# Reading an antibody interface on a SHOCT domain protein

The target was a SHOCT domain-containing protein from the Terrabacteria group: MNFFRQLKEIFFMGHLSDLEKQMIERIDQAQDPELKQMYSELEKMLQRGTISEKGYAKMKAMIEERFYV

The starting binder was an antibody Fv: VH: QVQLVQSGAEVKKPGASVKVSCKASGYTFDGGNVSWVRQAPGQGIEWMGWITDILDRINYAQKVQGRVTMTTDRSTSTAYMDLRSLRSDDTAVYYCARNTRGQPSSSRQAGVMPVWGQGTTVTVSS VL: DVVMTQSPLSLPVTLGQPASISCRSSQSLLSSSGNNLLNWFQQRPGQSPRRLIYKASNLASGVPDRFSGSGSGTDFTLKISRVEAEDVGFYYCMQNKDGTYTFGGGTKVEIK

This is the structural model for those sequences.
């Protein structure tokens, strides 16, 4: 599955992953304890490559807007 | 309904400090984000900073950085703003404003500064 | 630093007529989340400020629908479709992008 998977990843460069889309949907509905947990994990997930820089920036902004806005 | 009640008026001399309190009443929910602003006589509104317990973050406006400390006490639903080394140009009405999540059935009560305190007049004069 | 510029500084209006207030920012207020982080506040004489509009165009709870907000990026407008006597006071735009808040200089609305 190496060749076809790599092509899909290149095609979605600059787009959010399915995981990132699911996390974004969850941010819209989550209660405060879960949002705090997600916020504390975002940087680690970015460093591990689990989420993209674009996804990190979007989710961080979403959570911060919920709490100090 | 959420209400924010601030401490009473203060008269201070230059060089002193002032600590203004802001107590939420009529509810307990998210302990929340609190912003502090001030309004000098006949002037517009100036942001001083905010504190959020939920994300363990504080942000002070550059103009007051180093002279201000913002804290909260979740057990009393009270926020505090301590401004040190007062000058005559610190004379203003100081407001707290809380971001609230509202009731689950009403998202329109949530967001940036939907609820404001009544204001605390601080006068700094020789 | 984000600079917020309001115009006009003073807006005399006739009851029942429309009014429009402009707010311009020195930087785009479009966040990475896709929201325009611009708010409008009303301060009636002798009162604390009251939120009218958030995220550029969303009407806050308890605010009459004669108030509306529009704009994106750097240019924003607050409109009152039919001014009422209770609308007298000061109006402020405020940006909340990137963790700092900046208010515009204010617009005084008064009945002529």
């Amino acid at each position: 599955m190496n060749f076809f998977r790599q092509l899909k990843e290149i095609f979605f460069m600059g787009h959010l992953s399915d995981l990132e889309k699911q996390m974004i949907e969850r941010i819209d509905q989550a209660q405060d304890p879960e949002l705090k947990q997600m916020y504390s994990e975002l940087e680690k997930m970015l460093q591990r490559g689990t989420i993209s820089e674009k996804g990190y920036a979007k989710m961080k902004a979403m959570i911060e807007e919920r709490f100090y806005v | 309904q959420v209400q924010l009640v601030q401490s009473g008026a203060e008269v201070k001399k230059p060089g002193a400090s002032v600590k203004v309190s802001c107590k939420a009443s009529g509810y307990t929910f998210d302990g929340g984000n609190v912003s502090w602003v001030r309004q000098a006589p006949g002037q517009g509104i100036e942001w001083m900073g905010w504190i959020t317990d939920i994300l363990d973050r504080i942000n002070y406006a550059q103009k007051v950085q180093g002279r201000v400390t913002m804290t909260t006490d979740r057990s009393t639903s009270t926020a505090y703003m301590d401004l040190r080394s007062l000058r005559s140009d610190d004379t203003a009405v100081y407001y707290c404003a809380r971001n609230t999540r509202g009731q689950p059935s009403s998202s329109r009560q949530a967001g940036v500064m939907p609820v404001w305190g009544q204001g605390t007049t601080v006068t700094v004069s020789s | 630093d984000v600079v917020m510029t309001q115009s006009p500084l003073s807006l005399p209006v006739t009851l029942g007529q429309p009014a429009s207030i402009s707010c311009r920012s020195s930087q785009s207020l479009l966040s990475s989340s896709g929201n325009n982080l611009l708010n409008w506040f009303q301060q009636r004489p002798g009162q604390s400020p009251r939120r009218l509009i958030y995220k550029a165009s969303n009407l806050a709870s308890g605010v009459p629908d004669r108030f509306s907000g529009s704009g994106s990026g750097t240019d924003f407008t607050l409109k009152i479709s039919r001014v009422e006597a209770e609308d007298v006071g000061f109006y402020y735009c405020m940006q909340n992008k990137d963790g700092t808040y900046t208010f515009g200089g204010g617009t005084k609305v008064e009945i002529k």

The site combined helical residues, including Asp32, Lys36, Tyr39 and much of the stretch from Ala57 to Phe67, with the tail residues Tyr68 and Val69. Antibody residues are labelled heavy or light and numbered sequentially along each chain; unlabelled residues are the target's.

All structures and binding outcomes here were predicted by a model, not measured. Each mutant was built on and compared with the incumbent, the best design so far.

## 1. Heavy 54 and 101, light 37

Valine went in place of heavy Ile54, which touched Lys36 and Phe67; lysine in place of heavy Arg101, salt-bridged to Asp32; and histidine in place of light Leu37, which rested on Glu65. The mutant scored level with the incumbent and was not kept. Its placement was too uncertain to read contacts from.

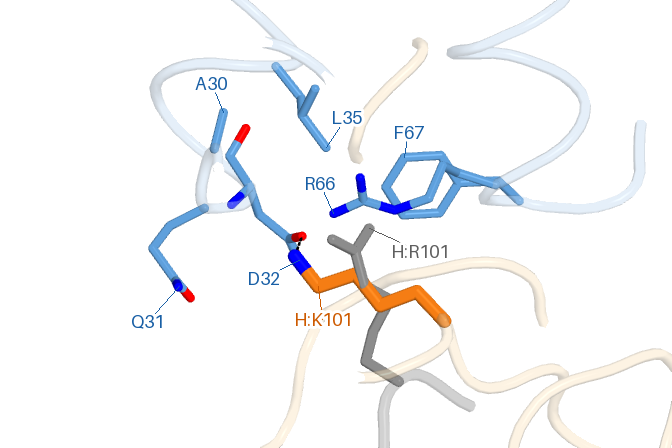
Lysine in place of heavy Arg101 near Asp32 and Phe67, with the old side chain gray, the new one orange and the target blue. Each close-up shows one of several predicted models, with close polar atoms joined by dashes; the discussion ignores those that don't recur across predictions.

## 2. Heavy 33 and 111, light 96

Aspartate replaced heavy Asn33, which grazed Phe67 and the tail; serine replaced heavy Gly111, which had no steady partner; and tyrosine replaced light Asn96, which brushed Val69. By the model, binding was about as likely as before. Light Tyr96 packed against Tyr68, but light Ser32 and Ser33 lost contacts with the helix, perhaps cancelling any gain.

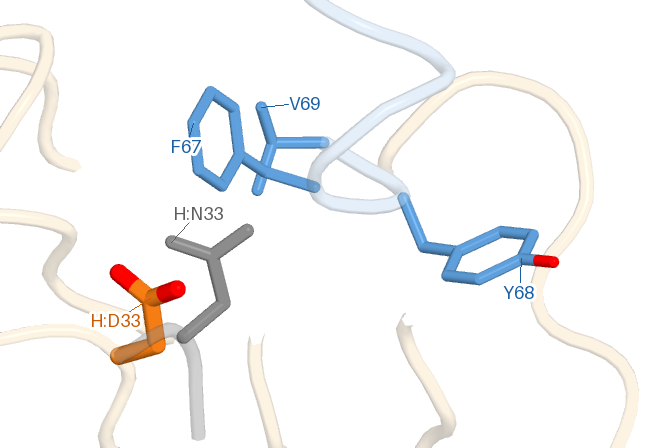
Aspartate in place of heavy Asn33, beside Phe67, Tyr68 and Val69.

## 3. Heavy 57 and 112, light 33

Tyrosine took the place of heavy Arg57, which bonded to Tyr39 and Glu64, and asparagine that of heavy Val112, which had no stable contact. Lysine replaced light Ser33, which hydrogen-bonded to Lys58 and Glu65 and lay against Ala61 and Met62. This scored below the incumbent, with no reliable pose. Losing the Glu64 salt bridge or crowding the serine's niche could each explain it.

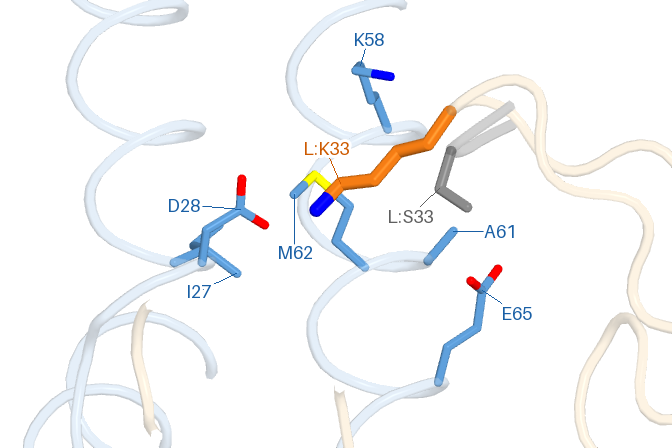
Lysine in place of light Ser33, overlaid on the earlier pose near Lys58, Ala61, Met62 and Glu65.

## 4. Heavy 54 and 101, light 35

Heavy Ile54, against Lys36 and Phe67, became valine; heavy Arg101, paired with Asp32, became proline; and light Asn35, hydrogen-bonded to Glu65, became arginine. The model found little difference. Both new heavy residues packed on Phe67, while light Arg35 only skimmed Glu65. The Asp32 salt bridge was gone, suggesting it was dispensable.

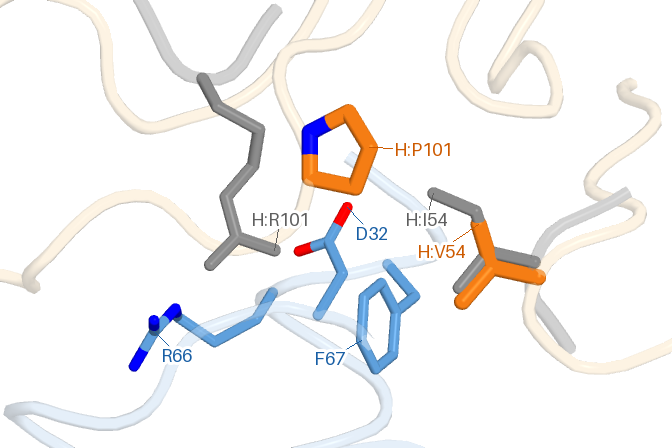
Valine and proline in place of heavy Ile54 and Arg101 near Asp32 and Phe67, with the old binder overlaid on the new pose.

## 5. Light 37

The only substitution was arginine in place of light Leu37, which leaned on Glu65. It scored on a par with the incumbent. A positive charge beside a glutamate looks attractive, but the pose was too uncertain to show a salt bridge.

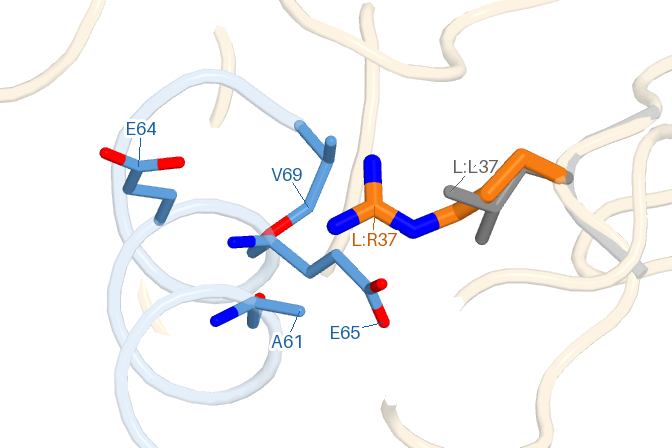
Arginine in place of light Leu37, overlaid on the earlier pose near Glu64 and Glu65.

## 6. Light 35

Threonine replaced light Asn35, a hydrogen-bond partner of Glu65. The predicted chance of binding hardly moved. No dependable pose emerged, but the asparagine seemed replaceable, perhaps because light Ser31 and Ser33 also served Glu65.

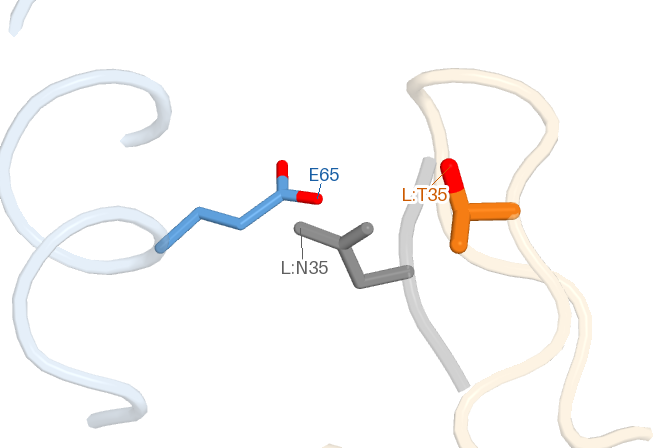
Threonine in place of light Asn35, beside Glu65.

## 7. Heavy 33

Serine went in place of heavy Asn33, in faint contact with Phe67, Tyr68 and Val69. The mutant was neither more nor less likely to bind, by the model. Its contacts could not be trusted, though the result suited a residue that had contributed little.

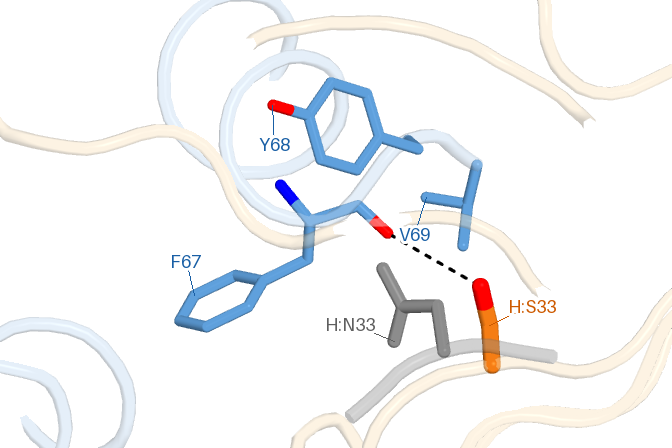
Serine in place of heavy Asn33, near Phe67, Tyr68 and Val69.

## 8. Light 37

Tryptophan replaced light Leu37, which lay against Glu65. The two designs scored about alike. The larger ring reached Tyr68 as well as Glu65, but light Ser32 lost Ala57, and light Ser33 lost Lys58 and Ala61. As in mutant 2, packing at the tail seemed to be traded against the helix.

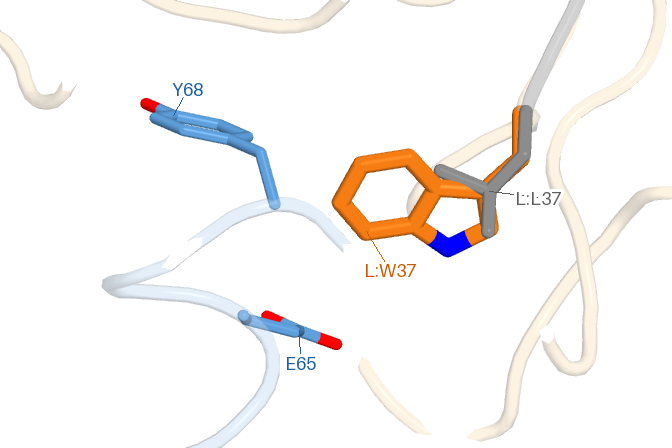
Tryptophan in place of light Leu37 near Glu65 and Tyr68, with the old binder overlaid on the new pose.

## 9. Heavy 54, light 35 and 37

Aspartate replaced heavy Ile54, the neighbour of Lys36 and Phe67, while lysine and arginine replaced light Asn35 and Leu37, both on Glu65. By the model, this mutant was less likely to bind, and its position was unresolved. Light Arg37 had been harmless alone. A carboxylate against Phe67 was a plausible cause, though the paired positive charges could not be excluded.

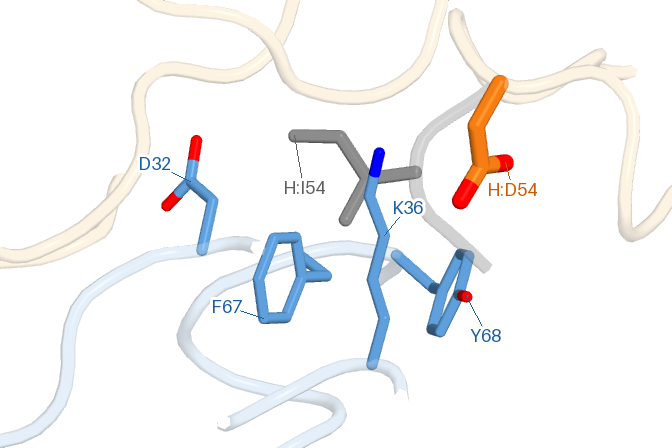
Aspartate in place of heavy Ile54, near Asp32, Lys36 and Phe67.

## 10. Heavy 57 and 99, light 35

Tyrosines went in place of heavy Arg57, the partner of Tyr39 and Glu64, and light Asn35, bonded to Glu65. Histidine replaced heavy Asn99, which hydrogen-bonded to the Tyr68 backbone. The mutant scored below the incumbent and had no trustworthy pose. Rings had displaced three polar contacts at once, so the blame could not be divided.

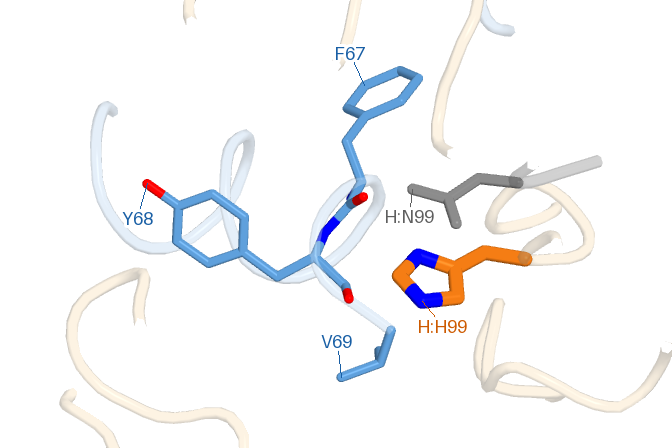
Histidine in place of heavy Asn99, near Phe67, Tyr68 and Val69.

## 11. Heavy 99 and 111, light 33

Phenylalanine replaced heavy Asn99 at Tyr68, asparagine replaced the unengaged heavy Gly111, and lysine replaced light Ser33 at Lys58, Ala61, Met62 and Glu65. Binding became less likely, by the model. The pose was uncertain, but phenylalanine's side chain cannot hydrogen-bond to the tail, and lysine may have been too long for the serine's niche.

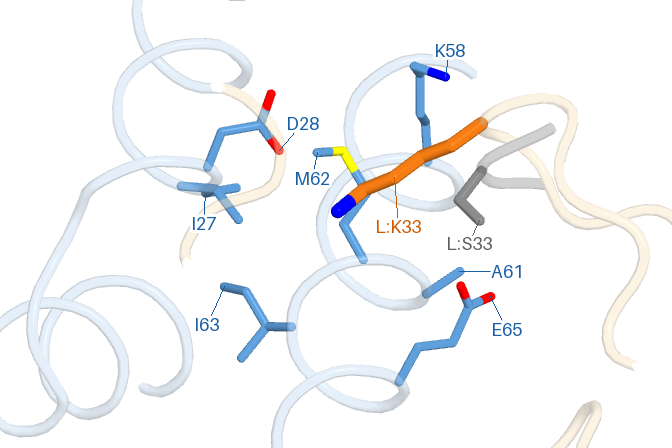
Lysine in place of light Ser33, overlaid on the earlier pose near Lys58, Met62 and Glu65.

## 12. Heavy 54, light 32 and 37

Leucine went in place of heavy Ile54, on Lys36 and Phe67; alanine in place of light Ser32, on Ala57; and methionine in place of light Leu37, on Glu65. This mutant scored above the incumbent and succeeded it, carrying all three substitutions forward. Each new residue kept its predecessor's partners, so the contacts did not explain the gain. A subtly better nonpolar fit was possible, but no substitution could be credited alone.

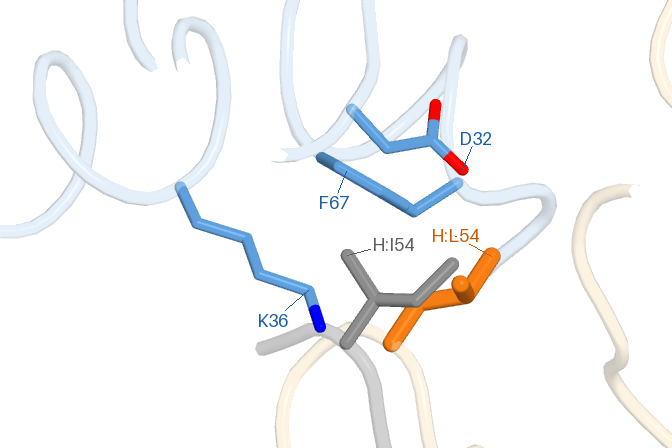
Leucine in place of heavy Ile54, beside Asp32, Lys36 and Phe67.

## 13. Heavy 114

Alanine replaced heavy Pro114, which made no lasting contact with the target. It scored much the same as the incumbent and was dropped. The alanine found no partner either, and changes elsewhere seemed to balance: heavy Arg101 gained a bond to the Arg66 backbone, for example, while light Ser33 lost its bond to Lys58.

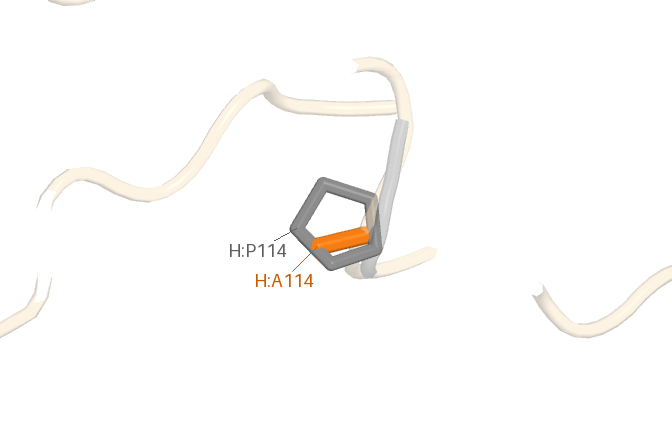
Alanine in place of heavy Pro114, with the old binder overlaid on the new pose and no target residue close enough to draw.

## 14. Heavy 112

Tyrosine went in place of heavy Val112, a CDR-H3 residue that now brushed Tyr68. By the model, the mutant was far more likely to bind, and it became the incumbent. Yet the tyrosine made no steady target contact. Instead, heavy Asn33 now packed on Phe67 and heavy Ser35 on Val69, although heavy Asp30 sat near the like-charged Asp32. The effect was probably indirect, perhaps a reshaping of the loop that seated the tail better.

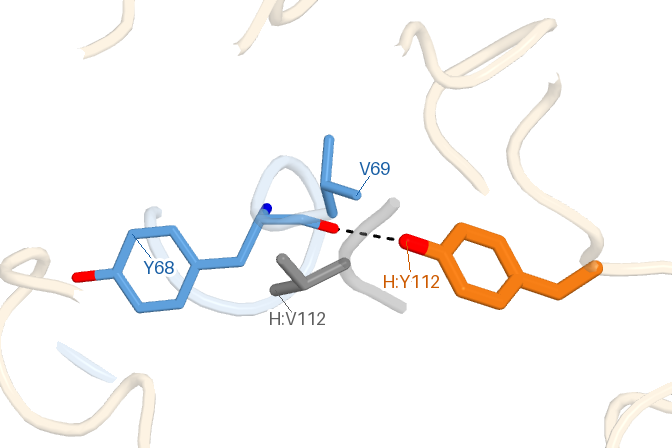
Tyrosine in place of heavy Val112 near Tyr68 and Val69, with the old binder overlaid on the new pose.

## 15. Heavy 32, light 33 and 98

Alanine replaced heavy Gly32, which grazed Phe67; tyrosine replaced light Ser33, bonded to Lys58 and Glu65; and leucine replaced light Asp98, which skimmed Tyr68. The result scored far below the incumbent. Light Tyr33 retained only Met62, and the other new residues had no steady partners. Light Ala32 picked up the Lys58 bond, but heavy Asn33, Ser35 and Thr52 lost their hold on Phe67 and Val69, suggesting the disturbance spread across the site.

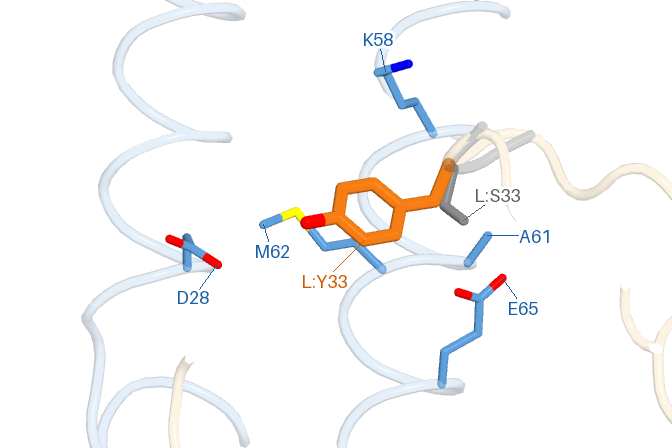
Tyrosine in place of light Ser33, near Lys58, Ala61, Met62 and Glu65.

## 16. Heavy 101, light 33 and 101

Tyrosine replaced heavy Arg101, by now only grazing Asp32, and lysine replaced light Ser33 on the helix at Lys58 and Glu65. Phenylalanine replaced light Tyr101, which packed on Val69 and hydrogen-bonded to its backbone. The model judged binding far less likely and gave no firm pose. Removing both light-chain hydroxyls may have loosened helix and tail together.

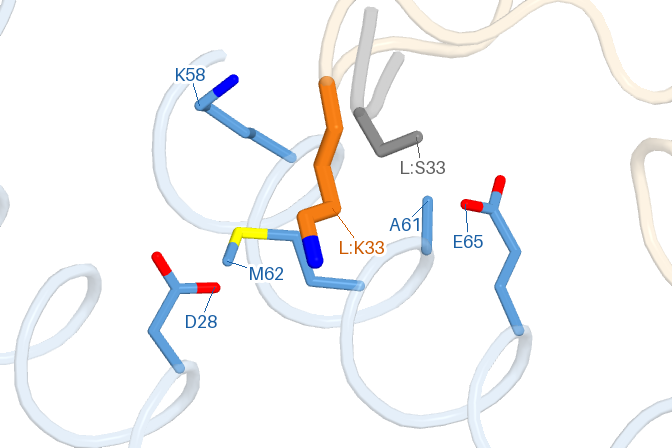
Lysine in place of light Ser33, overlaid on the earlier pose near Lys58, Ala61 and Glu65.

## 17. Heavy 103, light 33 and 99

Leucine went in place of heavy Gln103, which brushed Arg66; glycine in place of light Ser33, bonded to Lys58 and Glu65; and arginine in place of light Gly99, whose backbone bonded to Tyr68. This mutant scored far below the incumbent. Light Arg99 formed a salt bridge with Glu64, but the pose shifted, heavy Leu103 had no stable partner, and light Gly33 only grazed the helix. The new bridge apparently could not repay the lost bonds and packing.

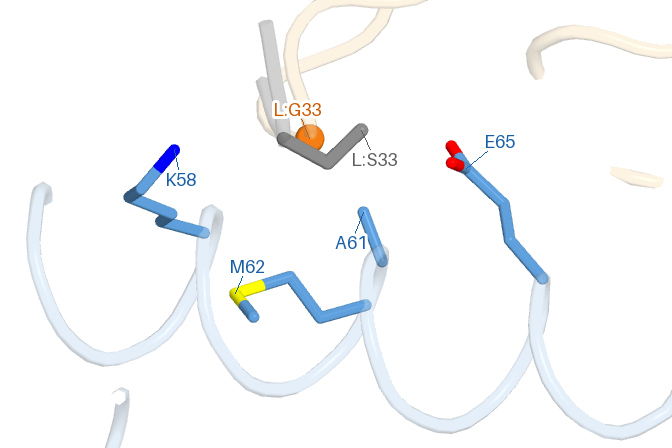
Glycine in place of light Ser33, near Lys58, Ala61, Met62 and Glu65.

## 18. Heavy 35 and 52, light 101

Aspartate replaced heavy Ser35, against Val69; lysine replaced heavy Thr52, against Phe67; and phenylalanine replaced light Tyr101, bonded to the Val69 backbone. By the model, the mutant was less likely to bind. The heavy positions kept their partners, with heavy Lys52 adding Tyr68, while light Phe101 traded Val69 for Tyr68. The missing hydrogen bond and the charges set against nonpolar side chains were both plausible costs.

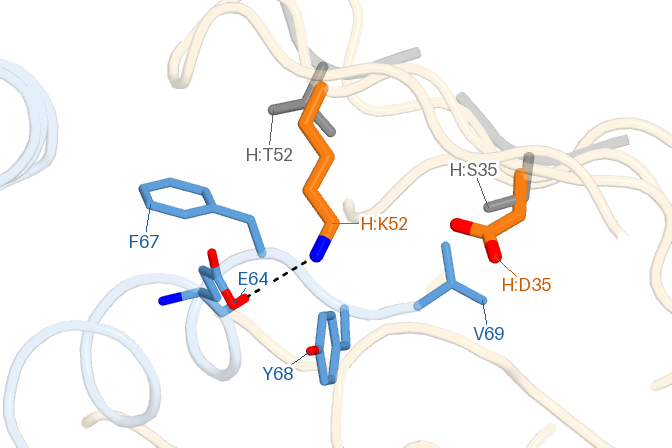
Lysine and aspartate in place of heavy Thr52 and Ser35, near Phe67, Tyr68 and Val69.

## What the target wants

The best design was mutant 14, carrying heavy Leu54 and Tyr112 with light Ala32 and Met37: VH: QVQLVQSGAEVKKPGASVKVSCKASGYTFDGGNVSWVRQAPGQGIEWMGWITDLLDRINYAQKVQGRVTMTTDRSTSTAYMDLRSLRSDDTAVYYCARNTRGQPSSSRQAGYMPVWGQGTTVTVSS VL: DVVMTQSPLSLPVTLGQPASISCRSSQSLLSASGNNMLNWFQQRPGQSPRRLIYKASNLASGVPDRFSGSGSGTDFTLKISRVEAEDVGFYYCMQNKDGTYTFGGGTKVEIK

It was far more likely to bind than the start, by the model, though its predicted interface was only moderately confident.

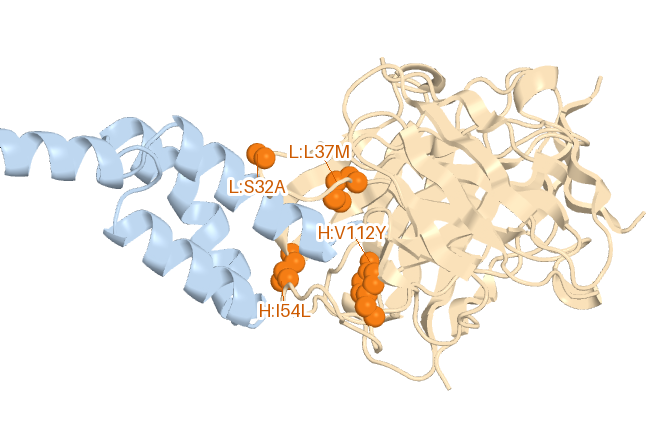
The final complex, with the target pale blue, the binder pale orange and the changed side chains as orange spheres.

The predictions favored uncharged packing around Phe67, from heavy Asn33, Thr52, Leu54 and Leu55. The tail took hydrogen bonds to its backbone, from heavy Asn99 at Tyr68 and light Arg51, Asn96 and Tyr101 at Val69. Tyrosine at heavy 112 gave the only gain traceable to a single substitution, apparently by supporting this region indirectly.

On the helix, they favored heavy Arg57 opposite Glu64 and small polar residues around Glu65, especially light Ser33. Every mutant that changed that serine, heavy Arg57, heavy Asn99 or light Tyr101 fared worse, although always alongside other substitutions. Light 37 was tolerant, and light 35 accepted threonine.

The predictions argued against putting charges beside Phe67 and Val69 at heavy 35, 52 and 54, and against giving up established hydrogen bonds for bulk or a new salt bridge.